# Designing a nanobody against a clostridial ubiquitin-like domain

The target is a ubiquitin-like domain-containing protein from Clostridia.

Target sequence: METIIVELFVPATSSTFDFQLPSTGRVCDIVNEIIRILEATQQNLQFDKELPVLCDLEHGRSLNPAAFIAQTGIHDGSRLMLI

Starting nanobody, numbered sequentially: EVQLVESGGGLVQPGGSLRLSCAASDYVLRTYTMGWYRQAPGKGREFVAAITPGGSIDYADSVKGRFTISRDNSKNTVYLQMNSLRAEDTAVYYCAATPDSPISPVYWGQGTQVTVSS

The predicted pose of the binder on its target:
């Protein structure tokens, strides 16, 4: 399968979303697209000028924005947070 | 807003059939890949079937030959015809919609219960 489904908690919205993500590509590109989607769909949501950090809640660590997602250990059913 | 409402679940004997329906918001079927997932008690949510806006269809191996996904774009409705039902098909069935994009939110219906029991 070329995509995975993850749970994404976004504290700025106090909400958890399910997102389909690719199993390839860089974390930073994935985060930028998630931000674009959330800002377009969530009322009054704006992130700071700095790129938000994607965190793996299962392992308690932030993901390196320059890493490929395949290197991160993120899998179908992963619980993530975007801060 | 994407809204999905499932119906058609119920109690059926092994070997029986049910047809599930998923009524979707106006534009959804022509824009989103529509899917069926199921979740049995104490288990994770499992992929069942999907149909893309272009009409490409995929099934989980466990249901191939028994289940058929289809759609009626004029009614904004996706169907899952379930034949030759087995006890292991017992689950809550969810309709899902995803944009045709590798990065997208997943929108879920509320679910409809299917129980296969003698």
């Amino acid at each position: 399968m070329e995509t995975i489904i993850v749970e994404l908690f976004v504290p700025a919205t106090s909400s958890t979303f399910d997102f389909q993500l690719p199993s390839t590509g860089r974390v930073c590109d994935i985060v930028n697209e998630i931000i674009r989607i959330l800002e377009a769909t969530q009322q009054n949501l704006q992130f700071d000028k700095e790129l938000p950090v994607l965190c793996d809640l299962e392992h308690g660590r932030s993901l390196n924005p320059a890493a490929f997602i395949a290197q991160t250990g993120i899998h179908d059913g992963s619980r993530l947070m975007l801060i | 807003e994407v809204q999905l409402v499932e119906s058609g679940g119920g109690l059926v004997q092994p070997g029986g059939s049910l047809r599930l329906s998923c009524a979707a918001s106006d534009y959804v079927l022509r824009t989103y890949t529509m899917g069926w997932y199921r979740q049995a008690p104490g288990k994770g949510r499992e992929f069942v079937a999907a149909i893309t806006p272009g009409g490409s269809i995929d099934y989980a191996d466990s249901v191939k030959g028994r289940f058929t996904i289809s759609r009626d774009n004029s009614k904004n409705t996706v169907y899952l015809q379930m034949n030759s039902l087995r006890a292991e098909d017992t689950a809550v069935y969810y309709c899902a919609a995803t944009p045709d994009s590798p990065i997208s939110p997943v929108y879920w219906g509320q679910g409809t219960q299917v129980t296969v029991s003698s």

All structures and binding changes are computed rather than measured, reflecting how a structure prediction model rates each variant's interface.

Trial 1. Thr98Ile/Ile103Leu/Ser104Ala, all in the nanobody's CDR3, is predicted to bind far worse than the starting design. Originally, Thr98 grazes target Gln20, Ser104 pairs with that residue backbone to backbone, and Ile103 rests against target Pro22, Ile30 and Glu33. The variant cannot be placed reliably, so the cause is unclear.

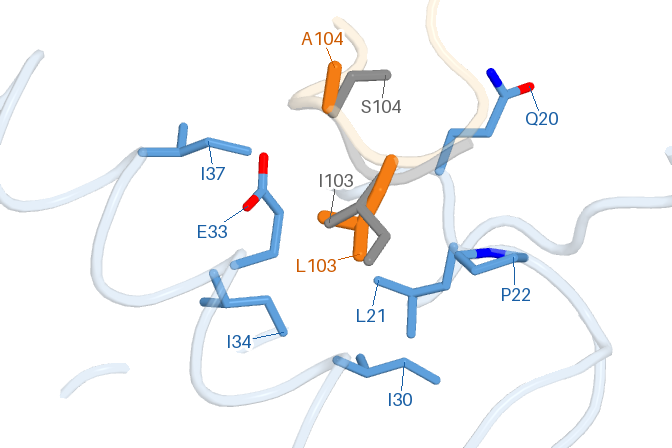
Ile103Leu/Ser104Ala near target Gln20, Pro22 and Ile30, with old side chains gray, new ones orange and target residues blue. Here and below, any dashes link polar atoms that lie close in one sampled model; the discussion ignores those that don't recur across predictions.

Trial 2. With Thr98His/Ser104Gly/Pro105Ile, the modelled interface improves, and this becomes the current lead. Ile105 keeps proline's contacts with target Phe19 and Ile37 and also reaches Phe17, plausibly filling this hydrophobic patch better. Gly104 retains the backbone pairing, while His98 and the Pro99 backbone gain hydrogen bonds to target Gln20. Ile103 picks up target Ile37, and Val106 loses target Phe19. No substitution can be credited alone.

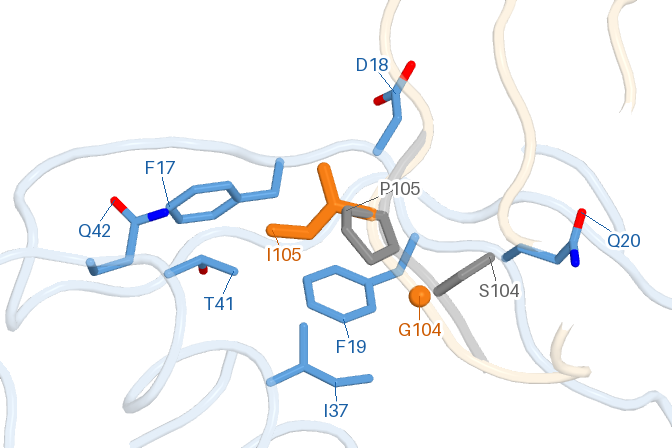
Pro105Ile/Ser104Gly beside target Phe17, Phe19, Gln20 and Ile37.

Trial 3. Pro102Leu/Ile105His/Val106Ala is predicted to weaken binding sharply. In the current lead, Pro102 touches target Met1 and Pro22, while Val106 lies against target Ile5, Asp18 and Gln20 and pairs with the Asp18 backbone. No dependable pose emerges, but a polar histidine and a short alanine could both cost hydrophobic packing.

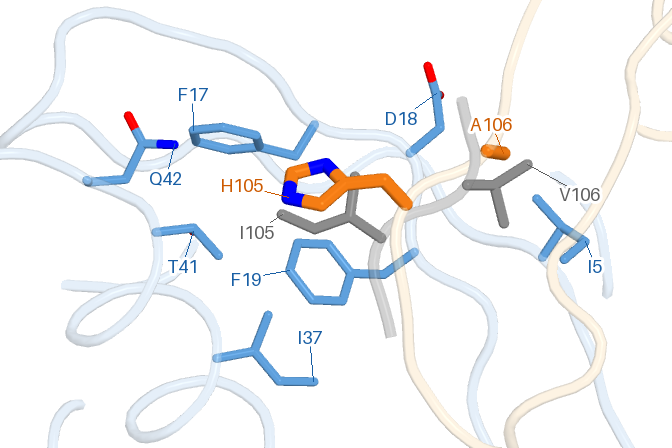
Ile105His/Val106Ala with target Ile5, Phe17, Asp18 and Phe19.

Trial 4. Ile103Val/Gly104Ser/Ile105Leu performs about the same in silico and is not kept. Val103 trades target Ile30 for Phe19 and Ile34, and Leu105 covers the same patch as isoleucine. Ser104 adds a hydrogen bond to target Gln20 as Pro99 loses its own. These conservative exchanges appear to balance out.

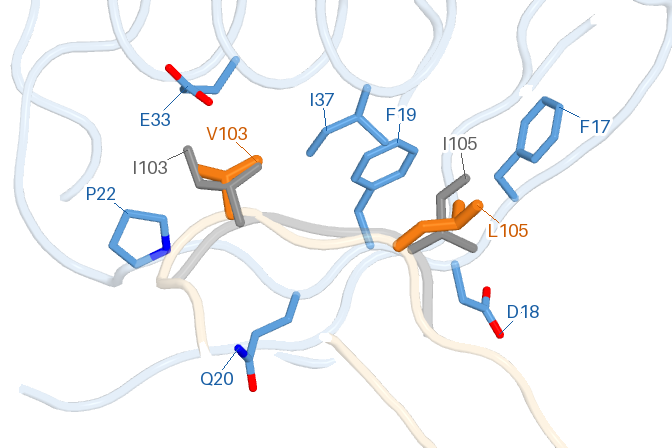
Ile103Val/Ile105Leu near target Phe17, Phe19, Pro22 and Ile37.

Trial 5. Pro102Leu/Ile103Thr/Gly104Ala is predicted to destabilize the complex severely. Ile103 normally bridges target Pro22 and the helix bearing Ile30, Glu33 and Ile37. Threonine may be too polar for that largely apolar surface, though the pose is uncertain and either neighboring substitution could contribute.

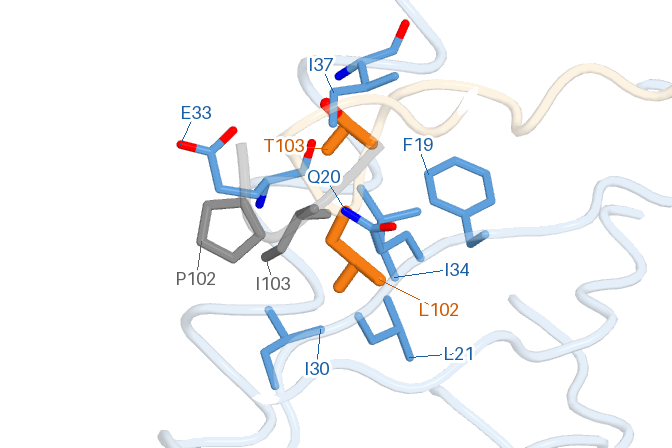
Pro102Leu/Ile103Thr, laid onto the earlier design's pose, with target Leu21, Ile30 and Glu33.

Trial 6. Pro99Phe/Ile103Phe/Gly104Ser outperforms the current lead in silico and replaces it. Phe103 keeps target Pro22, Ile30 and Glu33 and exchanges Ile37 for Leu21, suggesting that the ring fits well between strand and helix. Ser104 preserves the backbone pairing, and framework residues Tyr37 and Trp108 gain contact with target Ile5. Binder positions 98 and 99 lose their hydrogen bonds to target Gln20, so those appear dispensable. The gain belongs to the three substitutions together.

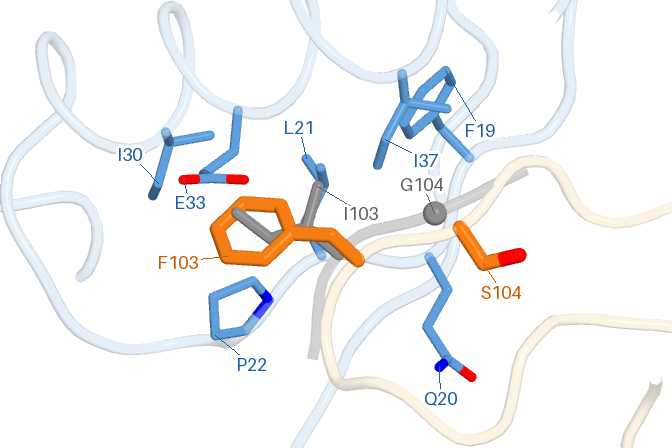
Ile103Phe/Gly104Ser among target Gln20, Leu21, Pro22, Ile30 and Glu33.

Trial 7. With Phe99Trp/Ser104Thr/Val106Ile, the modelled interface deteriorates markedly. Where Phe99 only brushes target Gln20, Trp99 reaches target Ile37 and Thr41. Thr104 and Ile106 keep their backbone hydrogen bonds, but Ile106 no longer packs against target Asp18, and Tyr37 loses target Ile5. These modest changes do not readily explain so large a drop.

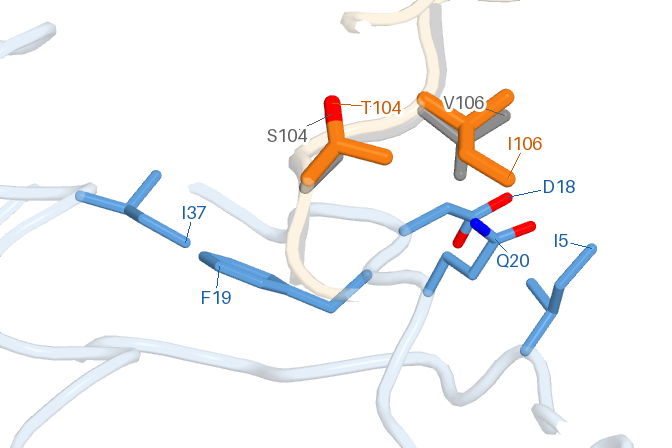
Val106Ile/Ser104Thr alongside target Ile5, Asp18 and Gln20.

Trial 8. His98Gln/Ser104Thr/Ile105Gln underperforms badly in silico. His98 has little contact to lose, whereas Ile105 covers target Phe17, Phe19 and Ile37. An amide probably suits that patch poorly, and a branched residue at 104 may crowd the paired backbones, but there is no trustworthy pose to check either idea.

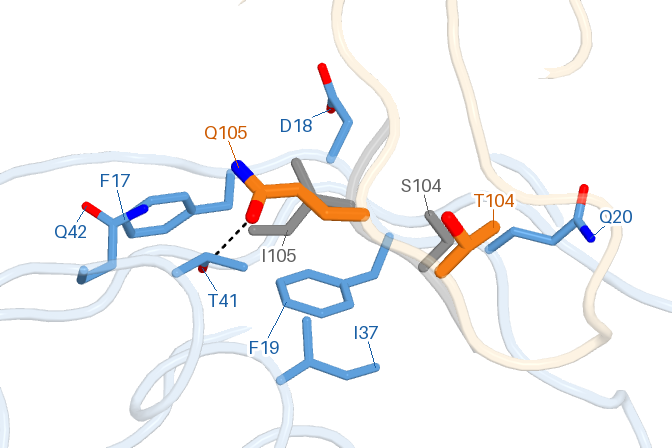
Ile105Gln/Ser104Thr with target Phe17, Phe19, Gln20 and Ile37.

Trial 9. His98Tyr/Pro102Arg/Ile105Tyr is predicted to bind much worse. Arginine replaces the rigid proline beside target Met1 and Pro22, and the tyrosines add bulk at positions facing target Gln20 and the Phe17 patch. The new contacts are unresolved, leaving a loosened loop or crowding as possibilities.

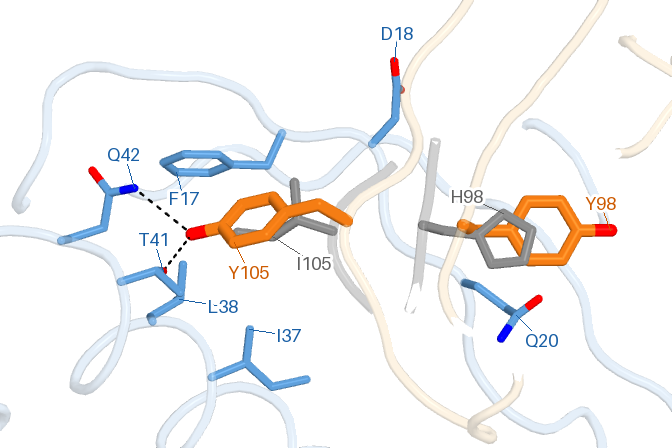
Ile105Tyr/His98Tyr near target Phe17, Gln20 and Ile37.

Trial 10. His98Lys/Pro102Ala/Phe103Ile leaves predicted binding essentially unchanged, and the current lead stays. Lys98 leans on target Gln20, Ala102 makes only glancing contacts, and Ile103 swaps target Leu21 for Ile37. Phe99 gains target Thr41 and Val106 gains target Phe19, while both Tyr37 and Val106 lose target Ile5. Neither Pro102 nor Phe103 seems indispensable in this combination.

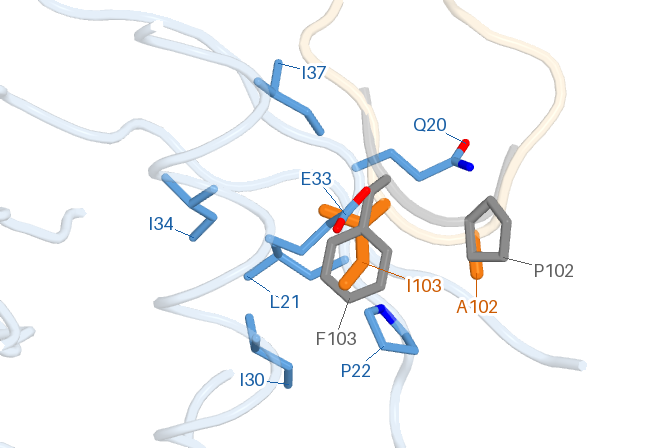
Phe103Ile/Pro102Ala beside target Leu21, Pro22, Ile30 and Ile37.

Trial 11. Phe103Tyr/Ser104Asn/Ile105Val is predicted to weaken binding greatly. Tyrosine adds a hydroxyl to the ring that meets target Leu21 and Ile30, asparagine enlarges the residue paired with target Gln20, and valine shortens the reach toward target Phe17. Any of these might matter, since the variant finds no convincing placement.

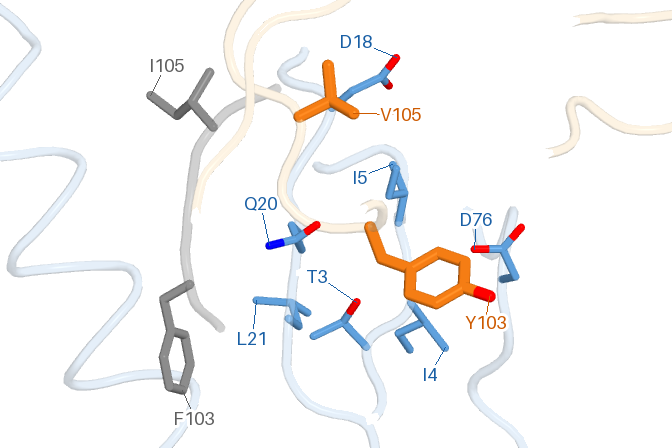
Phe103Tyr/Ile105Val, superposed on the earlier design's pose, with target Ile5, Asp18, Gln20 and Leu21.

Trial 12. Phe103His/Ile105Trp/Val106Met makes the modelled interface deteriorate steeply. It replaces three central hydrophobic side chains, which touch target Ile30, Phe19 and Ile5 respectively. Histidine's polarity, tryptophan's size and methionine's flexibility are all plausible liabilities, although the pose is too doubtful to separate them.

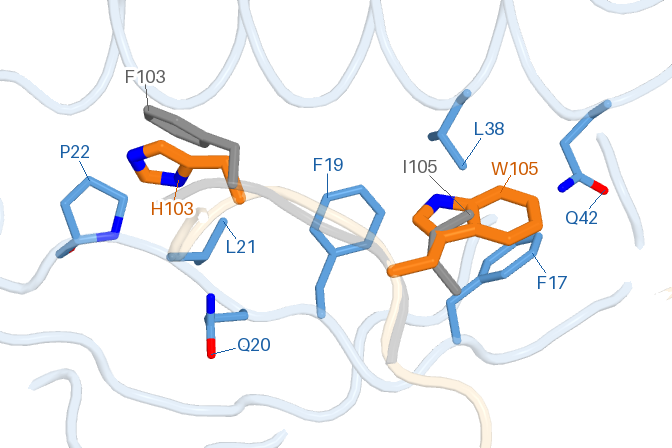
Ile105Trp/Phe103His, laid onto the earlier design's pose, near target Phe17, Phe19, Leu21 and Pro22.

Trial 13. His98Gln/Pro102His/Ile105Trp is predicted to destabilize the complex strongly. Even with Phe103 and Val106 intact, no reliable binding mode appears. Tryptophan may be too large for isoleucine's place against target Phe17, Phe19 and Ile37, but histidine could also disturb the loop beside target Pro22.

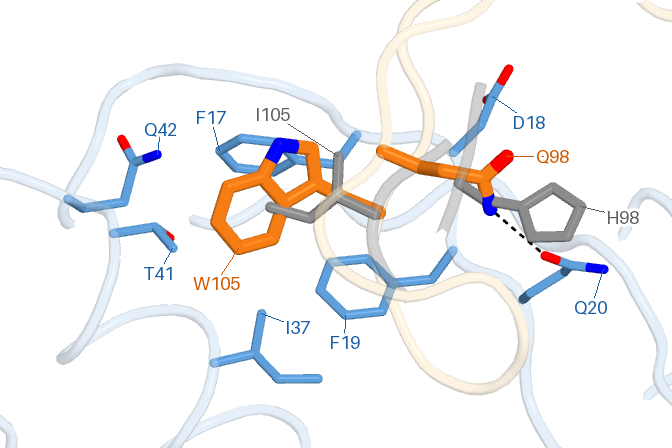
Ile105Trp/His98Gln with target Phe17, Phe19, Gln20 and Ile37.

Trial 14. Leu29Phe/Ser104Ala/Ile105Pro underperforms in silico by a wide margin. Leu29, in CDR1, has no consistent target contact, and the variant's own contacts are uncertain. Restoring Pro105 may forfeit target Phe17, yet the starting design docks with that proline, so the other substitutions or the changed loop context probably contribute.

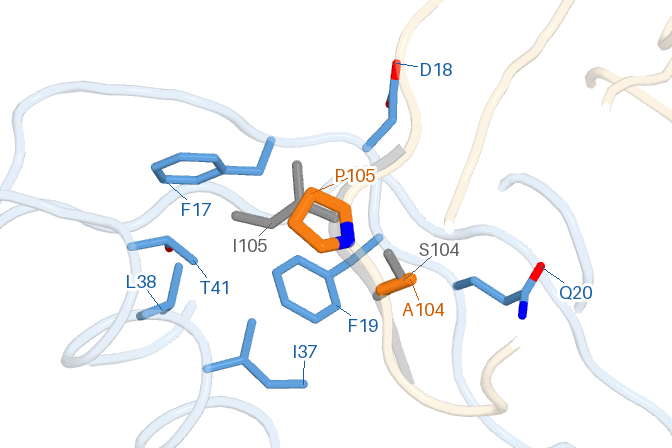
Ile105Pro/Ser104Ala alongside target Phe17, Phe19 and Gln20.

Trial 15. Pro102Asn/Ser104Leu/Val106Tyr is predicted to bind far worse. The nanobody shifts, with Leu104 occupying the patch of target Phe17, Phe19 and Ile37. Ile105 loses target Phe17 and Phe103 loses target Ile30, while Asn102 and Tyr106 only skim the surface. Both backbone pairings, to target Gln20 and Asp18, disappear, and a new hydrogen bond from Tyr37 to target Gln20 apparently cannot compensate.

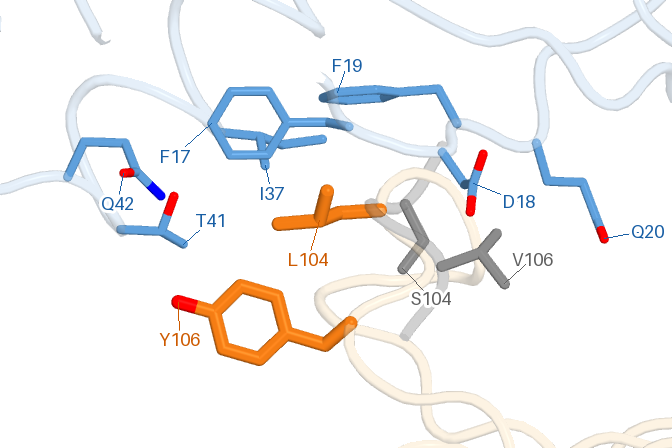
Ser104Leu/Val106Tyr near target Phe17, Phe19, Ile37 and Thr41.

Trial 16. With Ser104Asp/Ile105Val/Val106Gly, the modelled interface deteriorates drastically. Glycine removes the side chain that meets target Ile5, valine trims position 105, and aspartate brings charge to the pairing with target Gln20. Lost packing and a poorly accommodated charge are reasonable guesses in the absence of a credible pose.

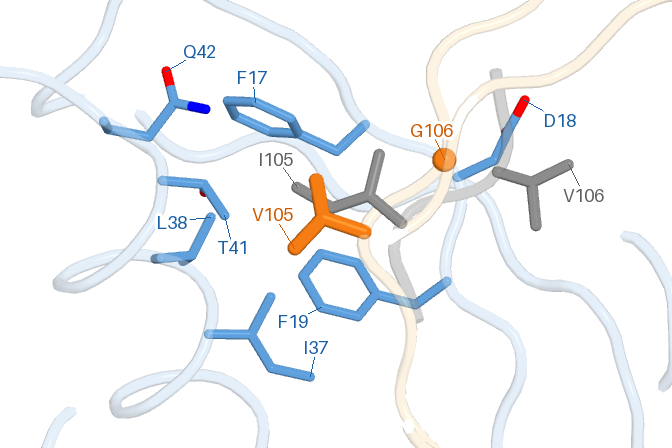
Ile105Val/Val106Gly beside target Phe17, Asp18, Phe19 and Ile37.

The best design overall comes from trial 6 and differs from the start by Thr98His/Pro99Phe/Ile103Phe/Pro105Ile, with position 104 back at serine. It is predicted to bind far better than the starting nanobody, with moderate confidence in the modelled interface.

Final sequence: EVQLVESGGGLVQPGGSLRLSCAASDYVLRTYTMGWYRQAPGKGREFVAAITPGGSIDYADSVKGRFTISRDNSKNTVYLQMNSLRAEDTAVYYCAAHFDSPFSIVYWGQGTQVTVSS

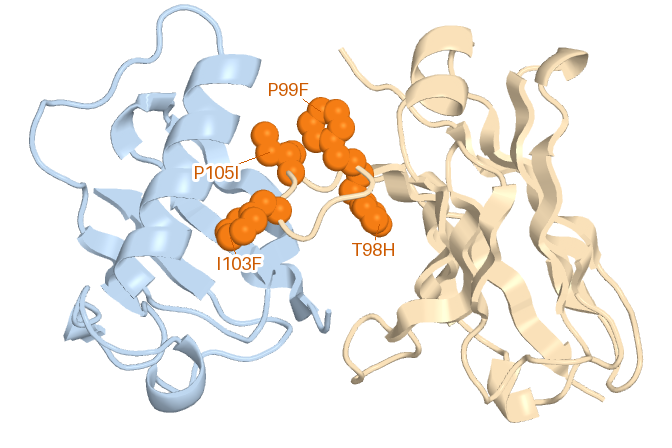
The final complex, with the target pale blue, the binder pale orange and side chains that differ from the start as orange spheres.

The predictions favor a CDR3 that runs along the target's strand, with the backbones of binder positions 104 and 106 bonded to target Gln20 and Asp18. The Ser101 backbone adds a hydrogen bond to target Gln20. From the framework, Tyr37 and Trp108 cover target Ile5, and Trp108 also bonds to target Asp18.

Around this pairing, the predictions favor three hydrophobic binder side chains: Phe at 103, or Ile or Val in some combinations, between target Pro22 and the helix; Ile or Leu at 105, against target Phe17, Phe19 and Ile37; and Val at 106, beside target Ile5. Binder position 104 fares best as Ser or Gly and 102 as Pro or Ala, while 98 and 99 seem more peripheral.

The predictions disfavor polar or aromatic residues at 105, polar groups at 103, other residues at 102 or 104, and replacement of Val106. Because every trial changes three residues at once, these preferences are inferred from combinations.